Designing a nanobody against a bacterial DUF3291 domain-containing protein

Target, a bacterial DUF3291 domain-containing protein: MPVVSVTRLRLRSAWFLPAFLFHAIRSQLQSKRAAGNISTQVLNDANLAFWTLTVWRDKDAMRAYMISGAHKTAMPKLMAWCDEAAMADWTQDHPAPPSWADAHKRLIAEGRRSKVRQPSRRQLDFVIPPPRA

Starting nanobody and first reference, numbered sequentially along the chain: QVQLVEYGGGSVQAGGYLRLSCVASGSISSESPMGWYRQAPGKERELVASIITFVFIFYADSVKGRFTISRDNAKNTVYLQMNSLKPEDTAVYYCAASIDLDPDKEYWGQGTQVTVSS

Predicted starting complex, target first:
Amino acid sequence: MPVVSVTRLRLRSAWFLPAFLFHAIRSQLQSKRAAGNISTQVLNDANLAFWTLTVWRDKDAMRAYMISGAHKTAMPKLMAWCDEAAMADWTQDHPAPPSWADAHKRLIAEGRRSKVRQPSRRQLDFVIPPPRA
Amino acid sequence: QVQLVEYGGGSVQAGGYLRLSCVASGSISSESPMGWYRQAPGKERELVASIITFVFIFYADSVKGRFTISRDNAKNTVYLQMNSLKPEDTAVYYCAASIDLDPDKEYWGQGTQVTVSS
Repeated sequence: MPVVSVTRLRLRSAWFLPAFLFHAIRSQLQSKRAAGNISTQVLNDANLAFWTLTVWRDKDAMRAYMISGAHKTAMPKLMAWCDEAAMADWTQDHPAPPSWADAHKRLIAEGRRSKVRQPSRRQLDFVIPPPRA
Repeated sequence: QVQLVEYGGGSVQAGGYLRLSCVASGSISSESPMGWYRQAPGKERELVASIITFVFIFYADSVKGRFTISRDNAKNTVYLQMNSLKPEDTAVYYCAASIDLDPDKEYWGQGTQVTVSS
């Protein structure tokens, strides 16, 4: 069954934006080229927040992407650079990506926080603003 | 240990230009941000520009189109070309670098004064 993954990251300072974008572009290219990737979409939100929405053939394909390559290399840096980080994944019976609004609803309902080094108040309280495209 | 030393500050008339440079002693990864902050009297220090490569650059809105940041990793040097200077650009300019994954290991230069006269 197809698997959807949504991730929202917020940088704690624009200082990190060049380094973040360098790694984010590499991770986006990795996901688009990864075996079993059906789609990859990104959203540049307000207030230094960035969303990634990926759809995979199955959970094994998604996991293989997450633990390798540019994505794996970026994860420790992201925990230092971000003050908000949350993710959710779920299965669905079709390969079509959800809307950003539906992905946000899933993230609120089923998501989990990553352990960022310097969490914001919203991160501590698990408050996730809606995406602003 | 990394030490950062700024060069190129001074006084100019409005509309003038200056070029700052910052030389790092020690190893800074090409993936570690380097850049410039500034602090005017009585104001909080603010980010001016940061860079990892010549393609991945951030500028504060107040300096976009007037300032250009560049980086020469072979010389461990970051530059700030400041054109069309305004009196509100008057500040002490600080070079900064963050080493790898540890934001608690930020390094700062001692600063260089930039003064723009009306």

All structures and changes in binding described here are computed predictions, not measurements.

Step 1. Problem: In the binder, F58 of CDR2 rests on target A14, L17 and P18, and D104 of CDR3 forms a salt bridge with target R117. What do F58N and D104R do together? Solution: Predicted affinity falls, and the starting design remains the reference. The variant cannot be placed reliably on the target, so its contacts are unknown. Either mutation could be responsible, since one takes a ring off a nonpolar patch and the other puts a positive charge near an arginine.

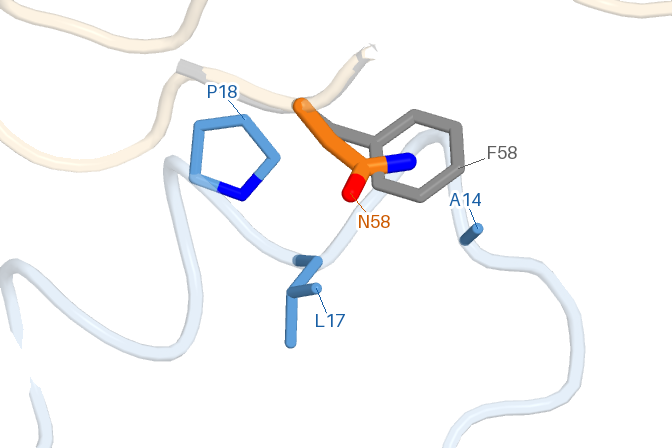
F58N is overlaid on the reference pose by target A14, L17 and P18, with the old side chain gray, the new one orange and target residues blue. The close-ups each come from a single predicted structure, whose polar contacts are dashed; some don't hold up in repeat predictions, and the text doesn't count them.

Step 2. Problem: Target W15 lies against binder A96 in CDR3 and just grazes binder G35 in CDR1. How does the design respond to G35D with A96V? Solution: The modelled interaction gets weaker, and neither mutation is kept. No dependable binding geometry emerges. Both add bulk near the tryptophan and one adds charge, so crowding or an unpaired carboxylate may be the cause.

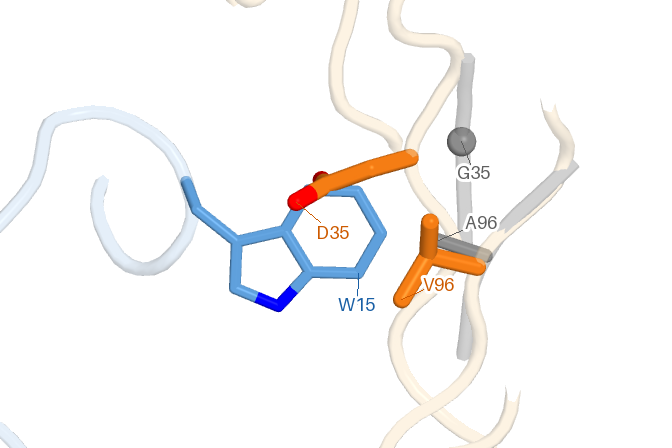
G35D and A96V are superimposed on the reference pose beside target W15.

Step 3. Problem: The binder mutation F58Q replaces the ring covering target A14, L17 and P18 with a flexible amide side chain. What follows? Solution: Predicted affinity falls, so F58 stays. The variant's position on the target is uncertain, but this time the loss belongs to position 58 alone. Polar glutamine is probably a poor partner for this nonpolar stretch of helix.

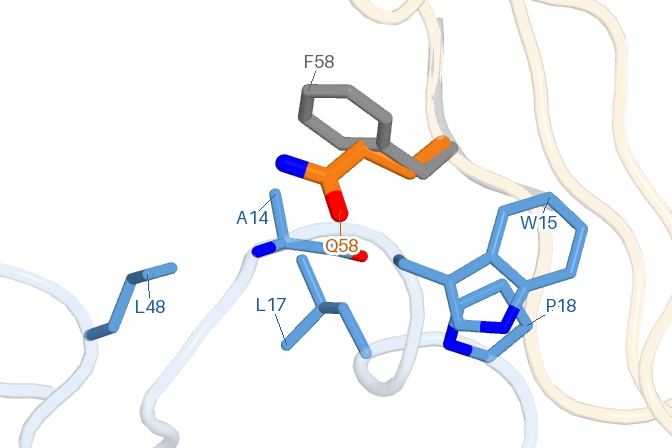
F58Q is shown in the reference pose with target A14, W15, L17, P18 and L48.

Step 4. Problem: In the binder's CDR3, S98 hydrogen-bonds to target W15, while P103 sits against target R12, A80 and R117. What comes of S98M and P103E? Solution: The pair makes the modelled interaction weaker and is dropped. There is no trustworthy structure to inspect. Methionine lacks the hydroxyl that serine offers W15, and glutamate, though it could pair with an arginine, gives up proline's rigidity. Either loss might matter.

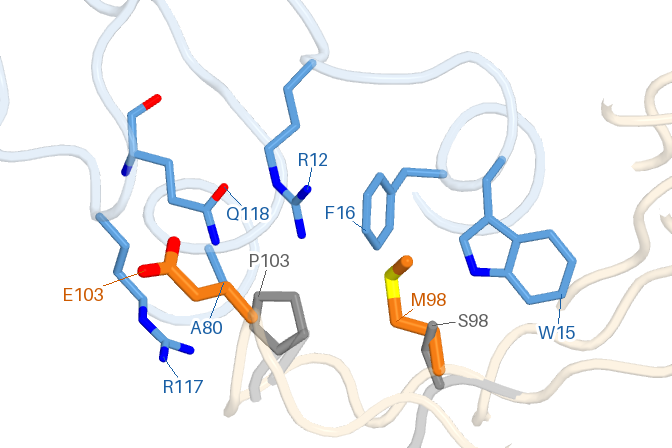
P103E and S98M are laid onto the reference pose among target R12, W15, F16, A80, R117 and Q118.

Step 5. Problem: Binder F56 in CDR2 contacts target P18, L21, F22 and I25, and binder D104 pairs with target R117. Where do F56R and D104S take the design? Solution: Predicted affinity falls, leaving the reference as it is. The prediction settles on no clear arrangement. Arginine brings charge to a hydrophobic helix face and serine cannot form a salt bridge, so both are plausible causes.

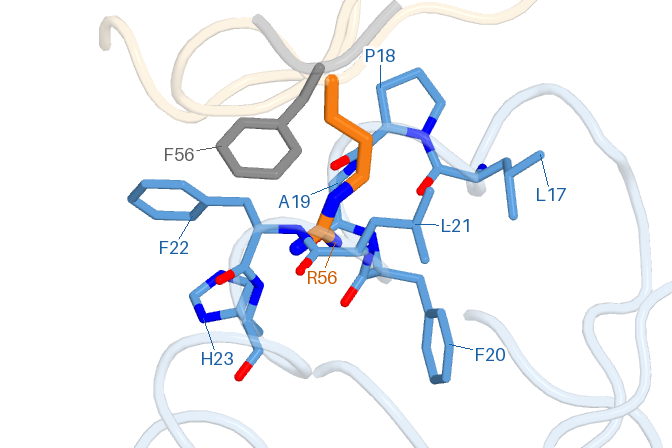
F56R is overlaid on the reference pose along target residues L17 to H23.

Step 6. Problem: Binder P33 in CDR1 leans on target W15, and binder I57 in CDR2 only brushes target P18. What is the effect of P33I with I57T? Solution: The modelled interaction gets much stronger, and this variant becomes the reference. I33 keeps the W15 contact and also reaches target F16 and A19, while T57 stays at the margin of P18. Elsewhere, binder L101 leaves target K77, and binder D102 loses its salt bridge to target R117. The wider hydrophobic coverage by I33 is the likeliest source of the gain, although neither mutation is tested alone.

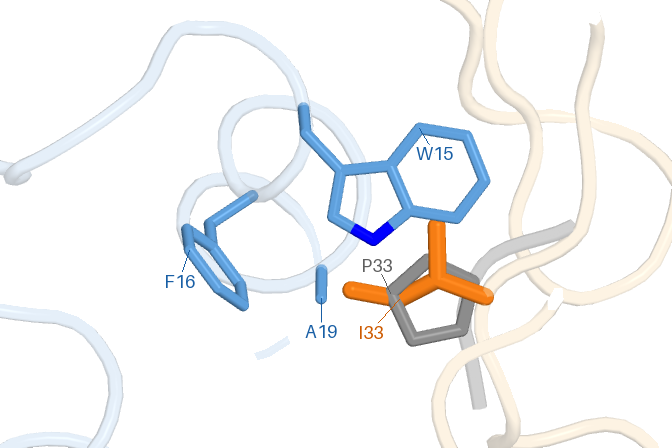
P33I is shown with target W15, F16 and A19.

Step 7. Problem: In this reference, binder I52 in CDR2 touches target P18, A19 and F22, and binder P103 touches target A80 and W81. How do I52L and P103L fare? Solution: Predicted affinity rises, and both are carried forward. L52 meets the same residues as isoleucine did, whereas L103 lacks the proline's contacts and merely skims target R117. The contacts do not explain the gain, which might come from a subtler fit at 52 or a freer CDR3.

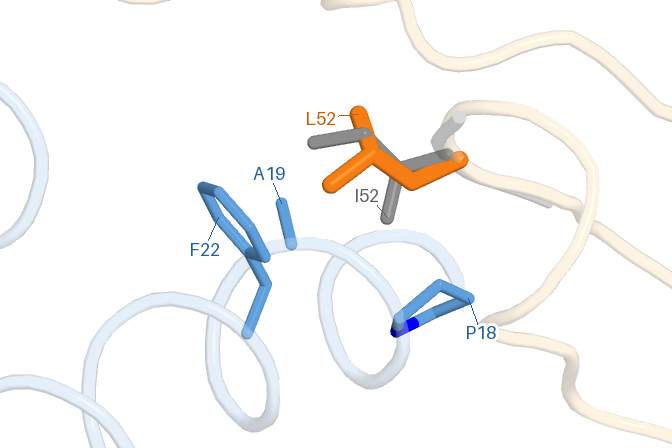
I52L is shown against target P18, A19 and F22.

Step 8. Problem: Binder V55 in CDR2 has no lasting contact with the target. What does V55G do? Solution: The modelled interaction gets stronger, so G55 joins the reference. Glycine makes no steady contact either, but binder E31 now lies against target H23 and hydrogen-bonds to it, and binder F54 meets target F22. Glycine allows backbone angles that valine disfavors, which may let the loops settle more closely onto the helix.

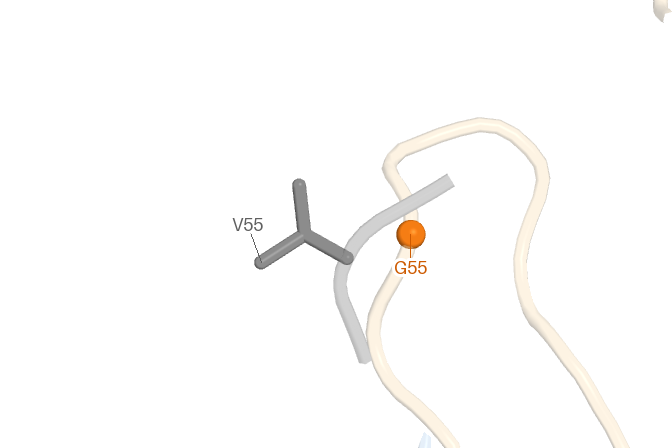
V55G is shown with no target residue near enough to draw.

Step 9. Problem: Binder G35 makes only glancing contact with target W15. What happens when G35R gives it a long, charged side chain? Solution: Predicted affinity falls sharply, and glycine is retained. No reliable complex is predicted. Taken with step 2, this suggests that the absence of a side chain at 35 leaves room for W15 and the binder residues around it.

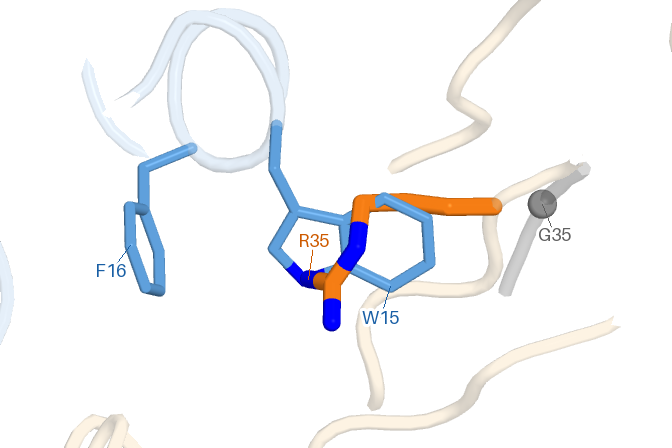
G35R is superimposed on the reference pose near target W15 and F16.

Step 10. Problem: Binder F58 still covers target A14, L17 and P18. How does F58L, which exchanges an aromatic side chain for an aliphatic one, compare? Solution: The modelled interaction gets much weaker, and the reference stands. L58 touches the same residues, but binder S50 loses its hydrogen bond to the backbone of target W15. Since glutamine also does worse here, as does the variant carrying asparagine, the position seems to need the ring's size and flat shape as well as its nonpolar character.

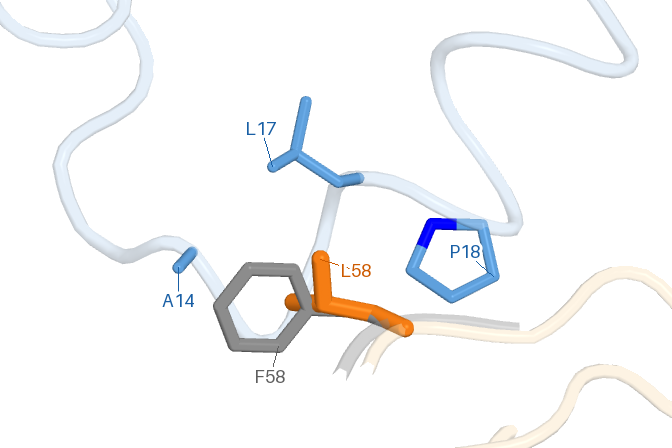
F58L is shown beside target A14, L17 and P18.

Step 11. Problem: Binder F54 in CDR2 lies against target F22. What does adding a hydroxyl through F54Y do? Solution: Predicted affinity stays about the same, and the reference keeps F54. Y54 also rests on F22, so the shared ring probably supplies the contact and the hydroxyl matters little.

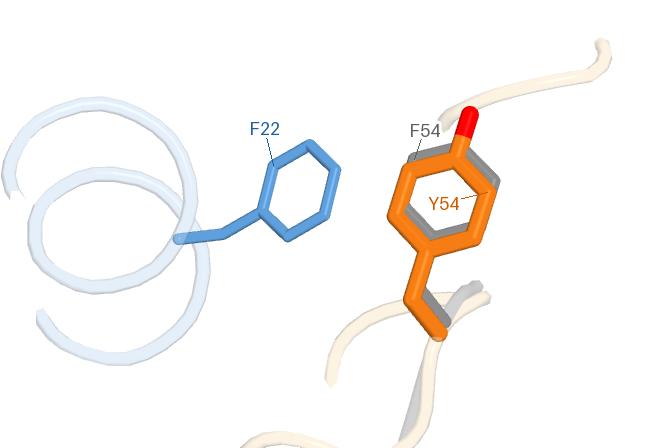
F54Y is shown next to target F22.

Step 12. Problem: Binder E31 in CDR1 touches and hydrogen-bonds to target H23 and forms a salt bridge with target K77, while binder L103 hardly reaches target R117. What results from E31M and L103P? Solution: Predicted affinity falls steeply, and both are discarded. The new contacts cannot be assigned with confidence. Earlier references accommodate P103, so suspicion leans toward M31, which cannot reproduce glutamate's charge pairing. However, L103P also undoes part of step 7 and may share the cost.

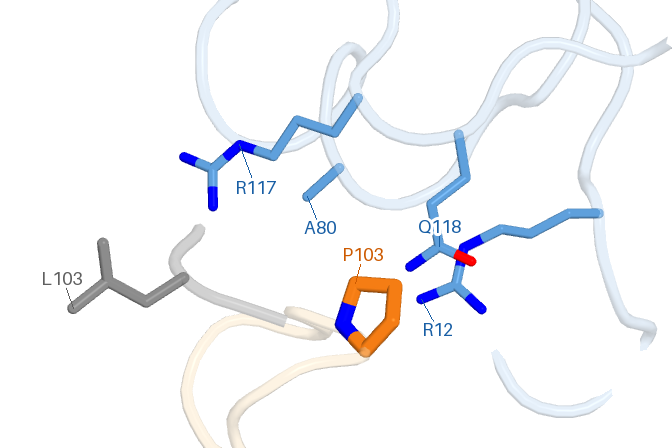
L103P is laid onto the reference pose with target R12, A80, R117 and Q118.

Step 13. Problem: Binder S50 in CDR2 sits against target W15 and hydrogen-bonds to its backbone, and binder E106 in CDR3 lightly touches target R12 and F16. What do S50D and E106D bring? Solution: With this pair the modelled interaction gets far weaker, so the reference is unchanged. The variant has no well-defined placement. Aspartate at 50 would replace a hydrogen-bond donor with a charge beside the tryptophan, a likelier penalty than shortening the peripheral E106, though the two are not separated.

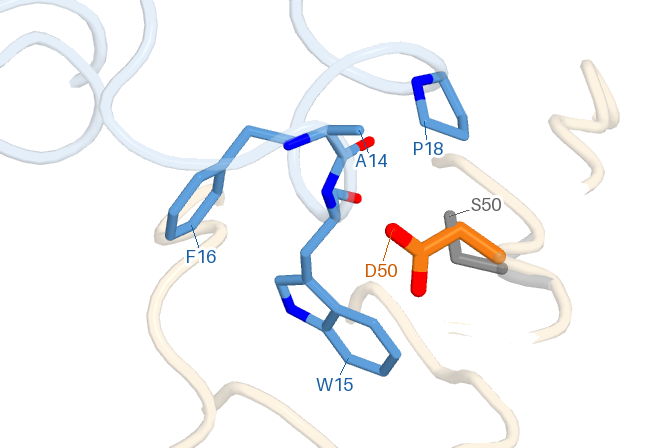
S50D is overlaid on the reference pose by target A14, W15, F16 and P18.

Step 14. Problem: Binder D104 now forms a salt bridge with target R12 and touches target A80, while binder G35 borders target W15. How does G35R behave in combination with D104V? Solution: Predicted affinity falls a long way, and neither is adopted. The binding geometry is unresolved. G35R causes a large loss by itself in step 9, so the cost of D104V cannot be read here, even though valine cannot keep the salt bridge.

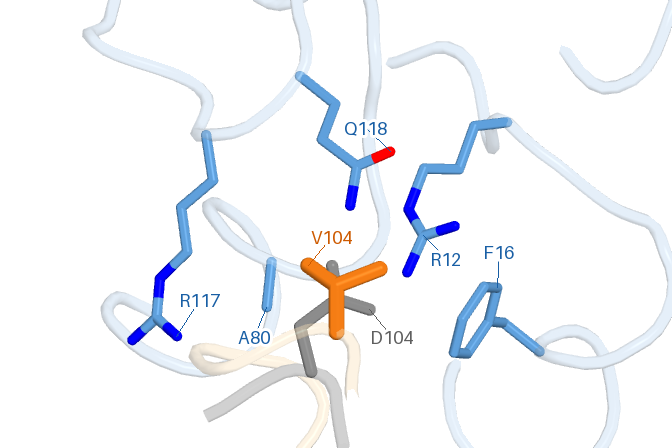
D104V is shown in the reference pose among target R12, F16, A80, R117 and Q118.

Step 15. Problem: Binder F56 spans target P18, L21, F22 and I25. What does the single mutation F56D do? Solution: The modelled interaction gets much weaker, and F56 is kept. No credible docked structure results. A short, charged side chain probably cannot cover this hydrophobic surface and is costly to remove from water. A penalty for charge here would also fit the F56R variant of step 5.

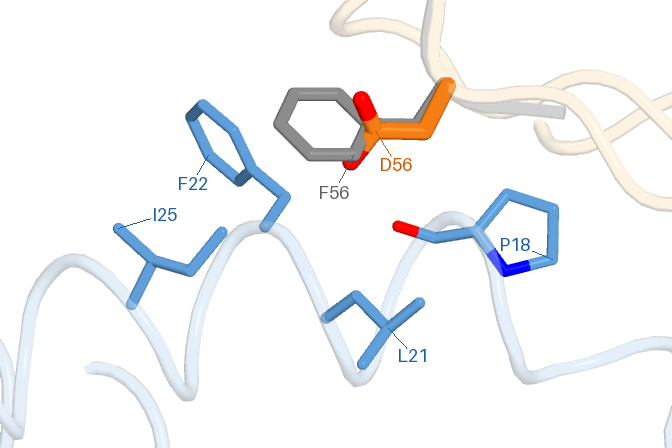
F56D is superimposed on the reference pose against target P18, L21, F22 and I25.

Step 16. Problem: Binder L52 contacts target P18, A19 and F22, and binder L101 in CDR3 rests on target W81. What is the outcome of L52I with L101R? Solution: The modelled interaction holds roughly steady, and the reference is not replaced. I52 keeps P18 and A19 but not F22, and R101 finds no stable partner. Binder E31 loses target H23 and binder F54 loses target F22, while binder T53 gains F22 and binder L103 settles against target A80 and R117. These gains and losses may cancel.

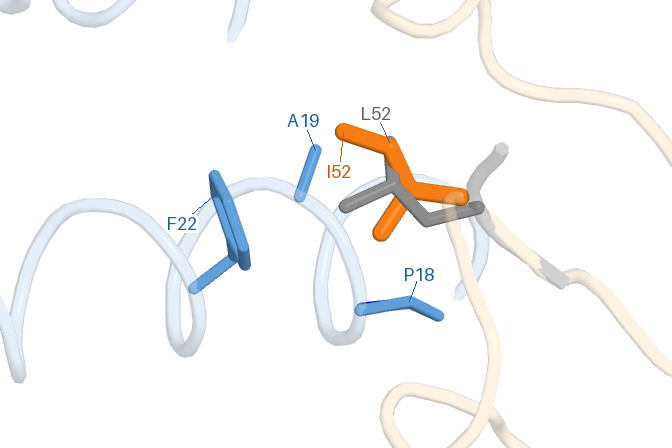
L52I is shown with target P18, A19 and F22.

The best design is the reference from step 8. It carries P33I, I52L, V55G, I57T and P103L, has a confidently modelled interface, and far exceeds the start in predicted affinity.

Final nanobody: QVQLVEYGGGSVQAGGYLRLSCVASGSISSESIMGWYRQAPGKERELVASILTFGFTFYADSVKGRFTISRDNAKNTVYLQMNSLKPEDTAVYYCAASIDLDLDKEYWGQGTQVTVSS

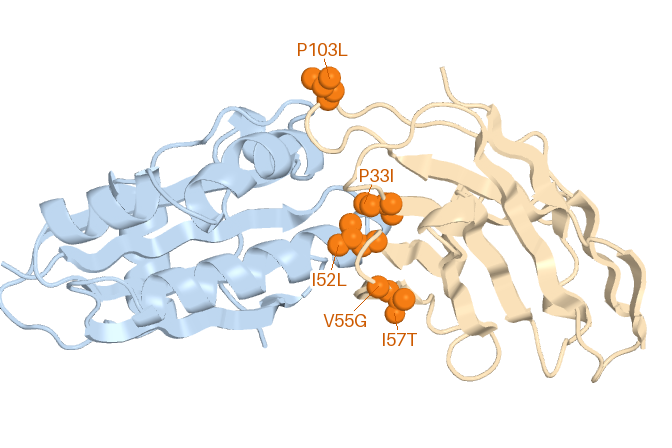
The whole final complex shows the target in pale blue and the binder in pale orange, with side chains that differ from the start as orange spheres.

The predictions favor a binder that encloses target W15 and covers the nonpolar helix face from A14 to I25. Binder I33, framework Y37 and L47, and A96 surround the tryptophan, while the small hydroxyl side chains of S50 and S98 supply hydrogen bonds and G35 appears to leave it room. Along the helix, the favored binder residues are phenylalanine at 56 and 58, a branched hydrophobic side chain at 33 and 52, and either phenylalanine or tyrosine at 54. Glycine is favored over valine at 55, probably for its effect on loop shape.

Around this core, the best model pairs binder E31 with target H23 and K77, and binder D104 with target R12. Binder L101 meets target W81, and binder D102 makes a backbone hydrogen bond to target R117. Keeping acidic residues at 31 and 104 looks prudent, although neither is mutated alone. The predictions argue most clearly against a bulky, charged residue at binder position 35 and against giving up the rings at 56 and 58, and more tentatively against replacing the serines beside target W15.